# Reading the interface of a minibinder for a GntR-type protein

The starting design is a 75-residue, four-helix minibinder set against a bacterial HTH gntR-type domain-containing protein.

Target sequence: MIIELDMSSDIPIYVQLRNQIVKGIGKGELKADEKLPTVRQLAADAGVNTMTVSKAYQILKNEGFIRTDRRLGAFVADNIDMNKDFCEKLEAELELLSAEACITGMDKETFLNMCS

Starting binder sequence: SGDARRARALMNLIQYYAIAGDRMTPAERREFRRAIRAVKRVFARMSQEELEDLAHDFMLEDAQDRIEILDENAQ

In binder helix 1, Q15 hydrogen-bonds to target S54, Q58 and the M51 backbone, while I19 rests against target Y14 and K55. Helix 3 meets the target from M51 across to R70, the following loop places M59 beside target Y57, and helix 4 lies against target R40, T50 and M51.

All structures and outcomes here are computed predictions, and none has been checked by experiment. Each mutant is made from the current lead, the best binder so far, and compared with it.

## 1. A18H and Q64W

What is the expected binding outcome of A18H with Q64W? Probably much weaker binding. In helix 1, A18 lies against target M51 and shares a backbone hydrogen bond with target N49, while Q64 in helix 4 only grazes target R40. The mutant has no reliable placement, so its new contacts are unknown. Histidine may crowd a site suited to alanine, though the bulky tryptophan could also be responsible.

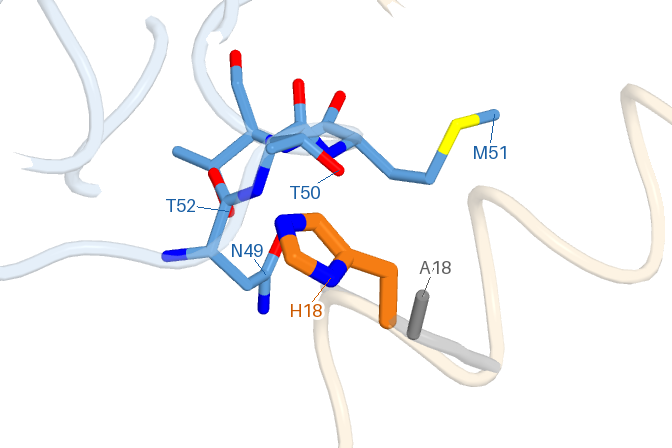
A18H overlaid on the starting pose, with the old side chain gray, the new one orange and target N49, T50, M51 and T52 blue. Throughout, dashed lines are the polar contacts of just the one model drawn; the discussion ignores those that don't recur across predictions.

## 2. E52D and D65L

True or false: E52D with D65L strengthens predicted binding. False; it gets far weaker. E52 in helix 3 brushes target R70, and D65 in helix 4 rests against target R40. With no dependable pose for the mutant, one inference is that shortening one acid and removing the other leaves a poorer match to these positively charged arginines.

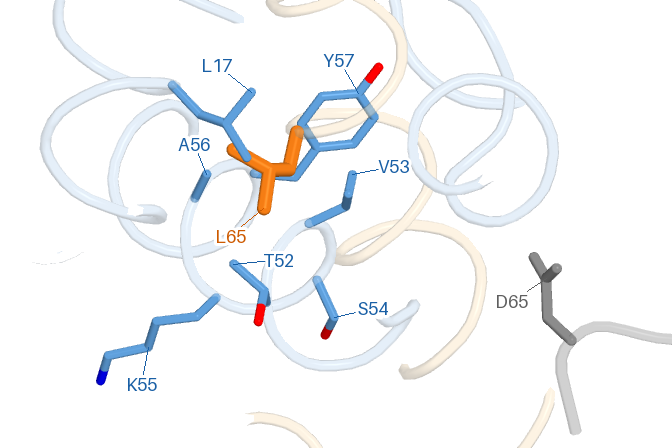
D65L superimposed on the starting pose, with target residues including L17, S54 and Y57.

## 3. D53W and D62Y

Do D53W and D62Y compromise modelled recognition of the target? Yes, severely, and no convincing complex emerges. D53 in helix 3 forms a salt bridge with target R70, which tryptophan cannot reproduce. Loop residue D62 has no lasting target contact, making the bridge the more obvious suspect, although the tyrosine may contribute.

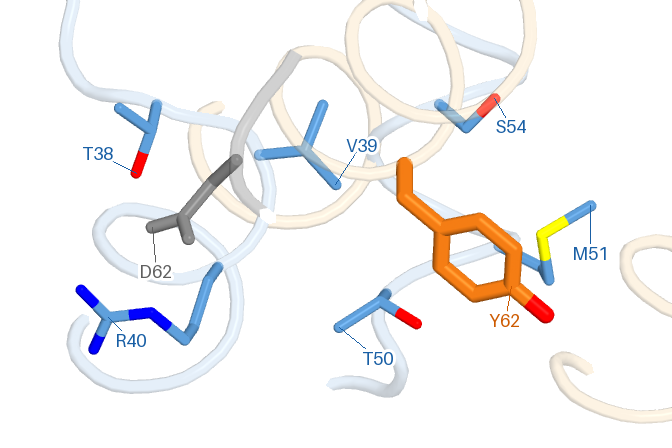
D62Y laid over the starting pose, with target residues including T38, V39 and R40.

## 4. E61Q and E68I

Relative to the current lead, would E61Q with E68I be expected to raise or lower binding? Lower it sharply, most likely. Loop residue E61 skims target R70 and G73, and E68 in helix 4 leans on target R40. Both changes remove negative charge near an arginine, which may explain why the mutant finds no clear position.

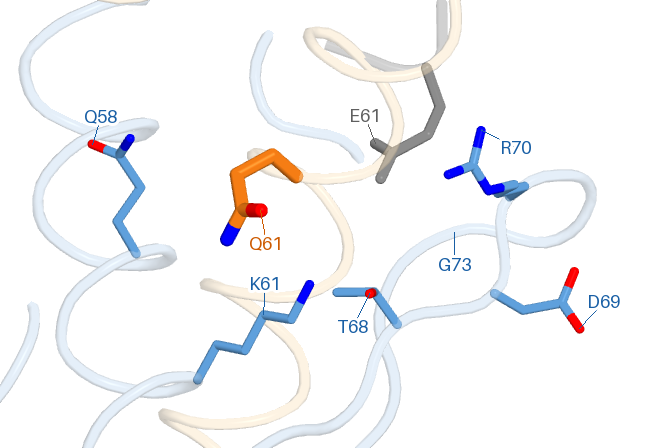
E61Q overlaid on the starting pose, with target residues including T68, R70 and G73.

## 5. Q15L and H56R

Which way does predicted affinity move with Q15L and H56R? Steeply downward, leaving the pose uncertain. Leucine cannot make the side-chain hydrogen bonds that Q15 offers around target S54 and Q58. H56 in helix 3 hydrogen-bonds to target T68 and lies against target R70, so an arginine there might add charge repulsion.

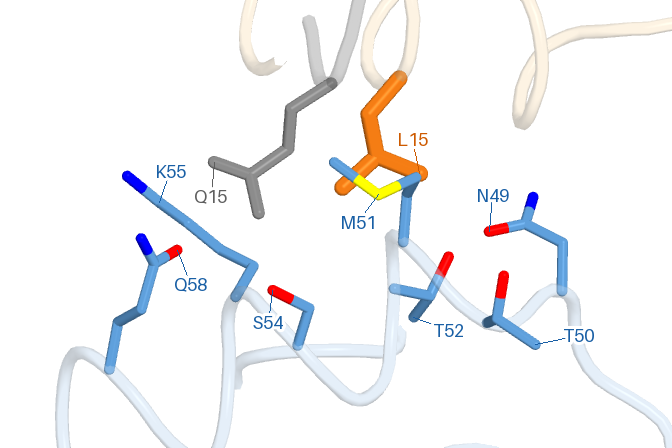
Q15L placed on the starting pose, with target residues including M51, S54, K55 and Q58.

## 6. Q15N and I69T

Gain, loss or no change from Q15N with I69T? A large predicted loss, with no trustworthy pose. Asparagine keeps the amide of Q15 but may be too short to reach the same partners. In helix 4, threonine offers less nonpolar surface than I69 presents to target T50 and M51. Either could matter, and the starting design remains the current lead.

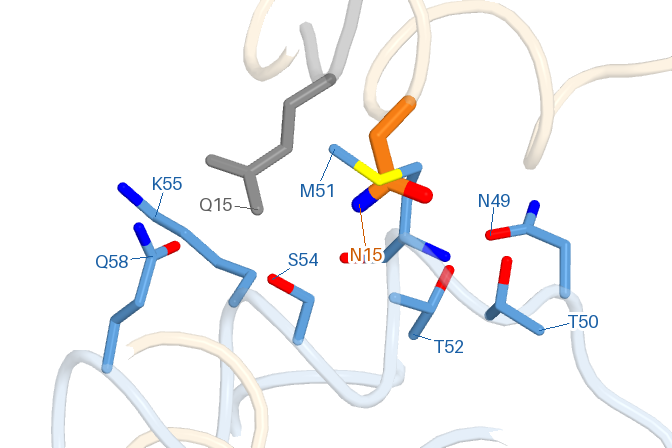
Q15N superimposed on the starting pose, with target residues including M51, S54 and Q58.

## 7. M59I and N73L

What binding outcome is expected from M59I with N73L? Probably improved binding. In the loop, M59 touches target Y57, Q58, K61 and T68; isoleucine trades target K61 for the nonpolar V39 and keeps the rest. In helix 4, N73 has no regular partner, whereas leucine settles against target N49.

Elsewhere, binder D65 gains a salt bridge to target R40, and binder M11 meets target M51 as binder F58 leaves it. A better nonpolar fit plausibly helps, but neither change can be credited alone. This mutant becomes the current lead.

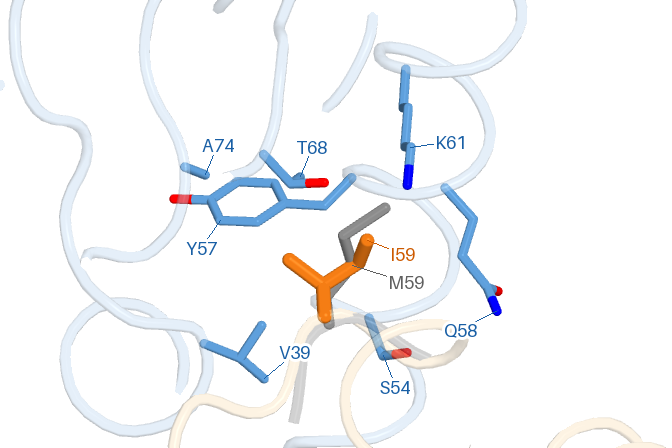
M59I among target residues including V39, Y57, Q58, K61 and T68.

## 8. L60M and L73F

True or false: L60M with L73F should strengthen binding. False; predicted binding is much weaker. Loop residue L60 sits against target V39, and L73 in helix 4 against target N49. Both replacements remain hydrophobic, so shape may be the difficulty, but the mutant's position is too uncertain to tell.

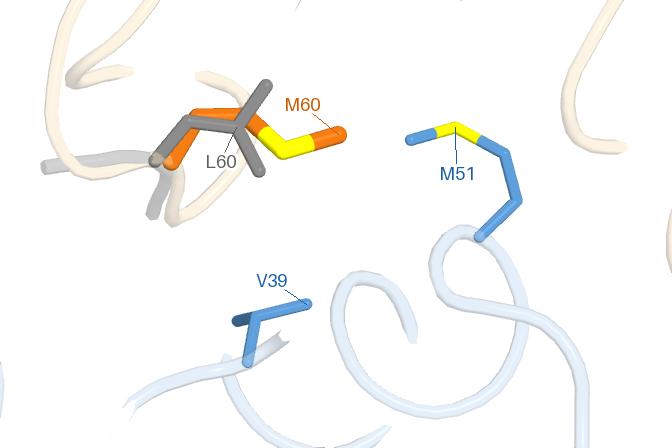
L60M overlaid on the current lead's pose, with target V39 and M51.

## 9. D57Y and I69L

Do D57Y and I69L compromise predicted recognition? Yes, badly, with no credible arrangement on the target. D57 in helix 3 shares a backbone hydrogen bond with target Q58, and I69 in helix 4 now lies against target R40 and T50. Tyrosine adds bulk and removes charge, while leucine branches differently from isoleucine. The old contacts do not reveal which matters.

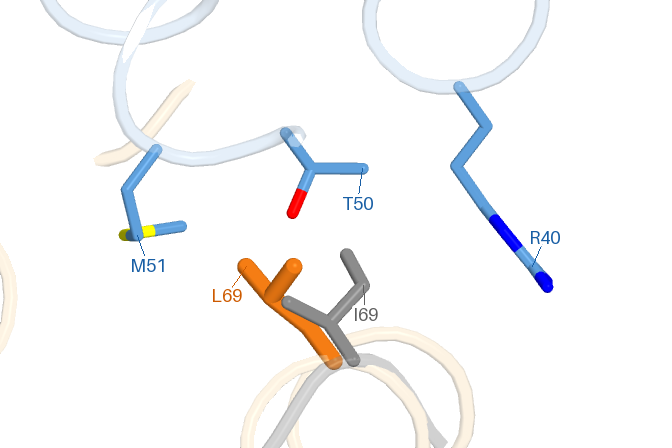
I69L laid over the current lead's pose, with target R40, T50 and M51.

## 10. D53L and D57N

Would D53L with D57N be expected to raise or lower binding? Most likely lower it, by a wide margin. Both changes remove acids from helix 3, and the mutant cannot be placed reliably. Asparagine could in principle keep the backbone bond to target Q58, but leucine cannot form a salt bridge with target R70. Together with the D53W mutant, this suggests that the bridge matters.

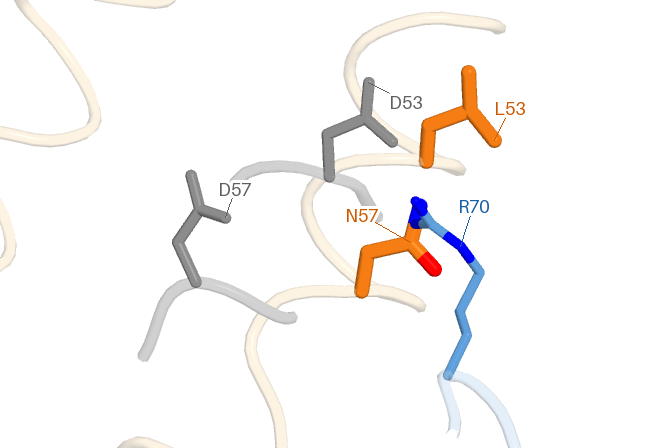
D57N and D53L superimposed on the current lead's pose, with target R70.

## 11. F58E and E68Q

In which direction does computed affinity move with F58E and E68Q? Far downward, and no well-defined pose remains. F58 in helix 3 shares a backbone hydrogen bond with target S54, so glutamate may put a charge where the interface cannot accommodate it. In helix 4, E68 now forms a salt bridge with target R40, which neutral glutamine cannot preserve.

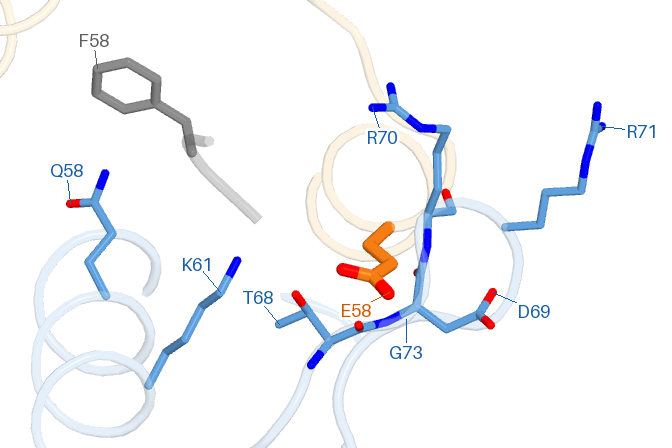
F58E placed on the current lead's pose, with target residues including Q58, K61, T68 and R70.

## 12. I59N and D65E

Gain, loss or no change from I59N with D65E? A predicted loss. Of the loop isoleucine's partners, target V39, Y57, Q58 and T68, asparagine keeps only Y57. In helix 4, E65 retains the charge of D65 yet only brushes target R40, without the salt bridge. Binder M11 also leaves target M51, and binder E61 loses target K35 and G73. Both nonpolar contact and acid length may count.

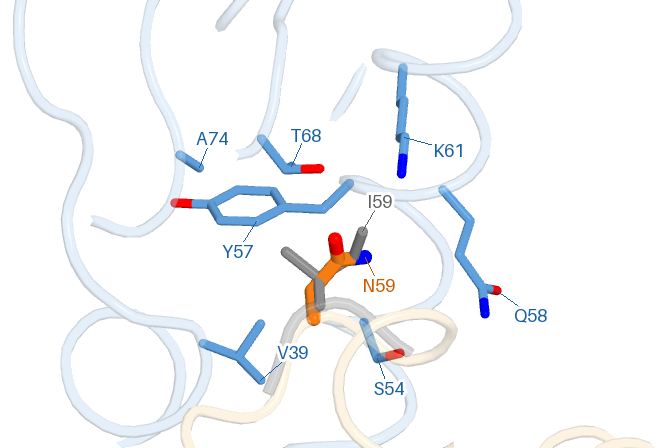
I59N with target residues including V39, Y57, Q58 and T68.

## 13. V42A and I59A

What is the expected effect of V42A with I59A? Probably diminished binding. Position 42 in helix 2 has no persistent target contact before or after. In the loop, alanine keeps target Y57 but loses V39, Q58 and T68, and binder E61 loses its salt bridge to target K35. Alanine seems too small for the site, although V42A could affect the binder's fold.

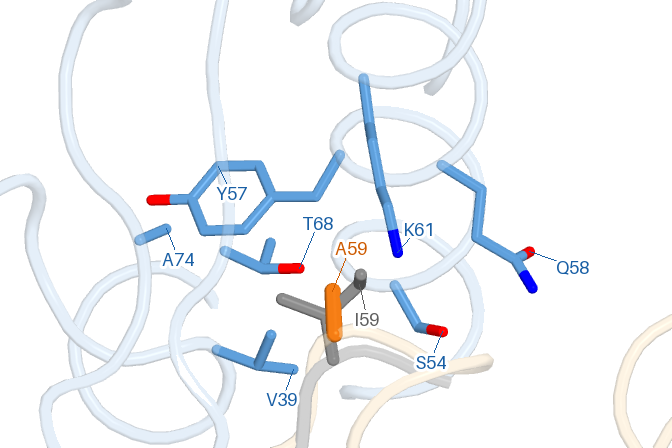
I59A beside target residues including V39, Y57, Q58 and T68.

## 14. I59Y and E72W

True or false: I59Y with E72W strengthens modelled binding. False; it gets weaker. Tyrosine keeps the loop isoleucine's partners and adds target A74, while tryptophan in helix 4 exchanges a salt bridge with target R40 for contact with target N49.

Binder L60 leaves target V39, and binder E61 loses target K35 and G73 while gaining a hydrogen bond to target T38. The tyrosine ring may displace the loop, or the lost bridge to target R40 may outweigh the additions.

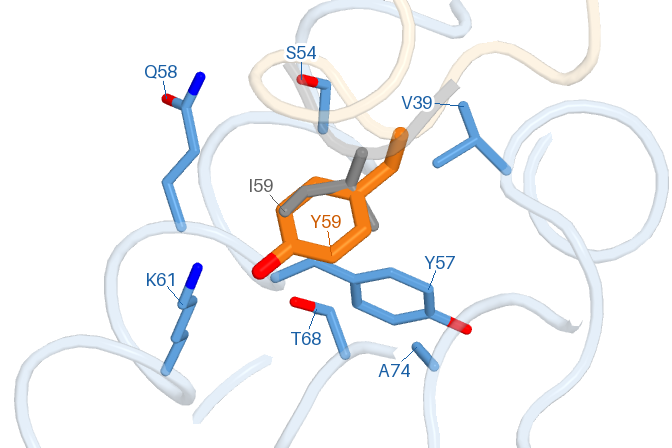
I59Y with target residues including V39, Y57, T68 and A74.

## 15. M11Q and E61R

Are M11Q and E61R predicted to compromise recognition? Yes, heavily, leaving the complex unresolved. M11 in helix 1 offers a nonpolar surface to target M51, which glutamine would make more polar. Loop residue E61 lies against target T38 and G73 and forms a salt bridge with target K35, so arginine could turn attraction into repulsion.

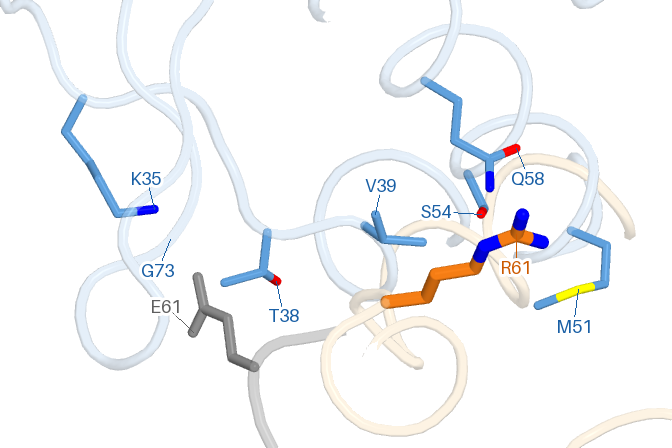
E61R overlaid on the current lead's pose, with target residues including K35, T38 and G73.

## 16. Q15E and I59Q

Relative to the current lead, would Q15E with I59Q be expected to raise or lower binding? Lower it greatly, most likely, with no dependable pose. Glutamate matches Q15 in size but lacks the amide that can donate a hydrogen bond to the target M51 backbone. Glutamine at loop position 59 brings a polar group toward target V39 and Y57. Either mismatch could contribute.

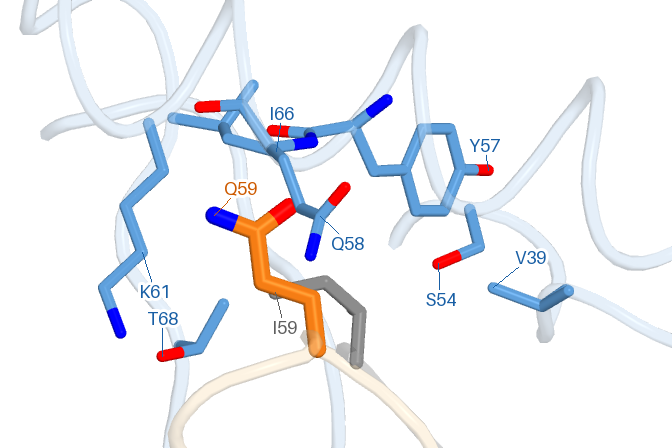
I59Q laid over the current lead's pose, with target residues including V39, Y57, Q58 and T68.

## 17. I14V and H56Y

Which way does predicted affinity move with I14V and H56Y? Essentially nowhere. Position 14 in helix 1 has no regular target partner in either form. In helix 3, tyrosine preserves histidine's hydrogen bond to target T68 and its contact with target T68 and R70, suggesting that either polar ring fits. It also touches target D69 and hydrogen-bonds to target K61, without evident benefit. Neither change is kept.

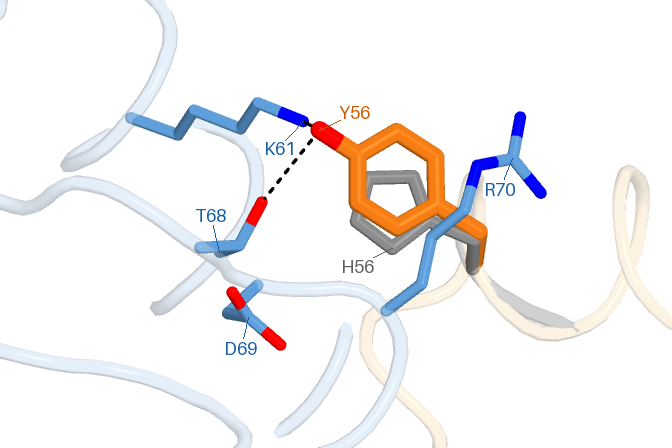
H56Y with target K61, T68, D69 and R70.

## 18. A20K and F32L

Gain, loss or no change from A20K with F32L? A predicted gain. Neither position 20 in helix 1 nor position 32 in helix 2 consistently touches the target, before or after, although binder F58 regains contact with target M51. A subtle adjustment of the helices is possible, but direct contacts explain little and do not single out either change. Both pass into the current lead.

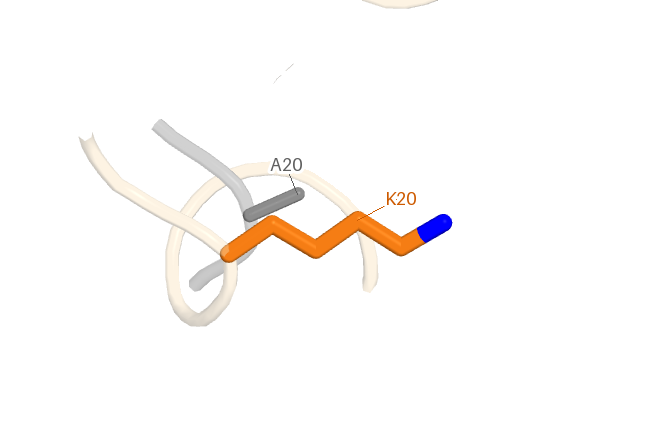
A20K, with no target residue close enough to be drawn.

## 19. D57E and A63P

What is the expected binding outcome of D57E with A63P? Probably about the same binding. In helix 3, glutamate preserves both the charge of D57 and its backbone hydrogen bond with target Q58. Position 63 has no lasting target contact either way and begins helix 4, where proline is often tolerated. The current lead stays as it is.

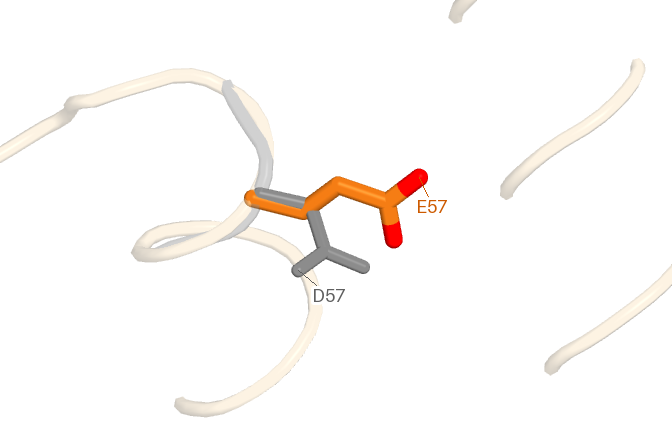
D57E, with no target residue near enough to appear.

## What this target wants from a binder

The best design overall carries M59I, N73L, A20K and F32L. It is predicted to bind far better than the starting design, with a confidently modelled interface.

Final binder sequence: SGDARRARALMNLIQYYAIKGDRMTPAERRELRRAIRAVKRVFARMSQEELEDLAHDFILEDAQDRIEILDELAQ

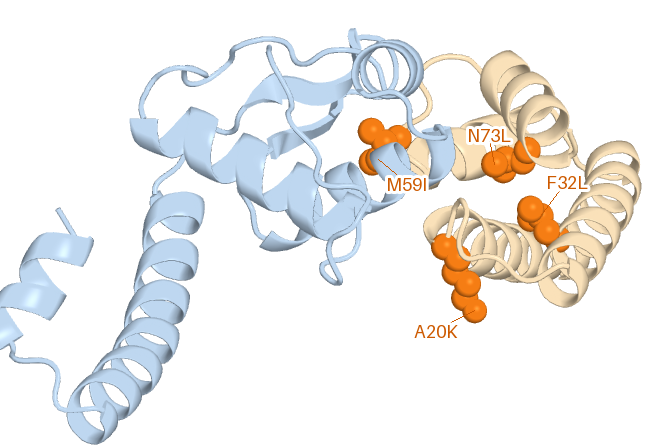
The whole final complex, with the target pale blue, the binder pale orange and side chains that differ from the start as orange spheres.

Because the changes come in pairs, preferences at single positions remain inferences. The predictions favor a medium-sized, branched hydrophobic residue at binder position 59, facing target V39, Y57, Q58 and T68. Designs with methionine, alanine, tyrosine or an amide there all fare worse than the isoleucine-bearing lead. Further nonpolar contact comes from binder L60 on target V39 and from binder M11, A18, F58, I69 and L73 around target M51.

They also favor glutamine at binder position 15 for hydrogen bonding, and histidine or tyrosine at 56 beside target T68. Acids suit the target's arginines, with binder D53 facing target R70 and binder D65, E68 and E72 around target R40. The predictions argue against neutralizing these acids, reversing the charge of binder E61, enlarging binder A18, or assuming that a similar side chain will serve equally well at the interface.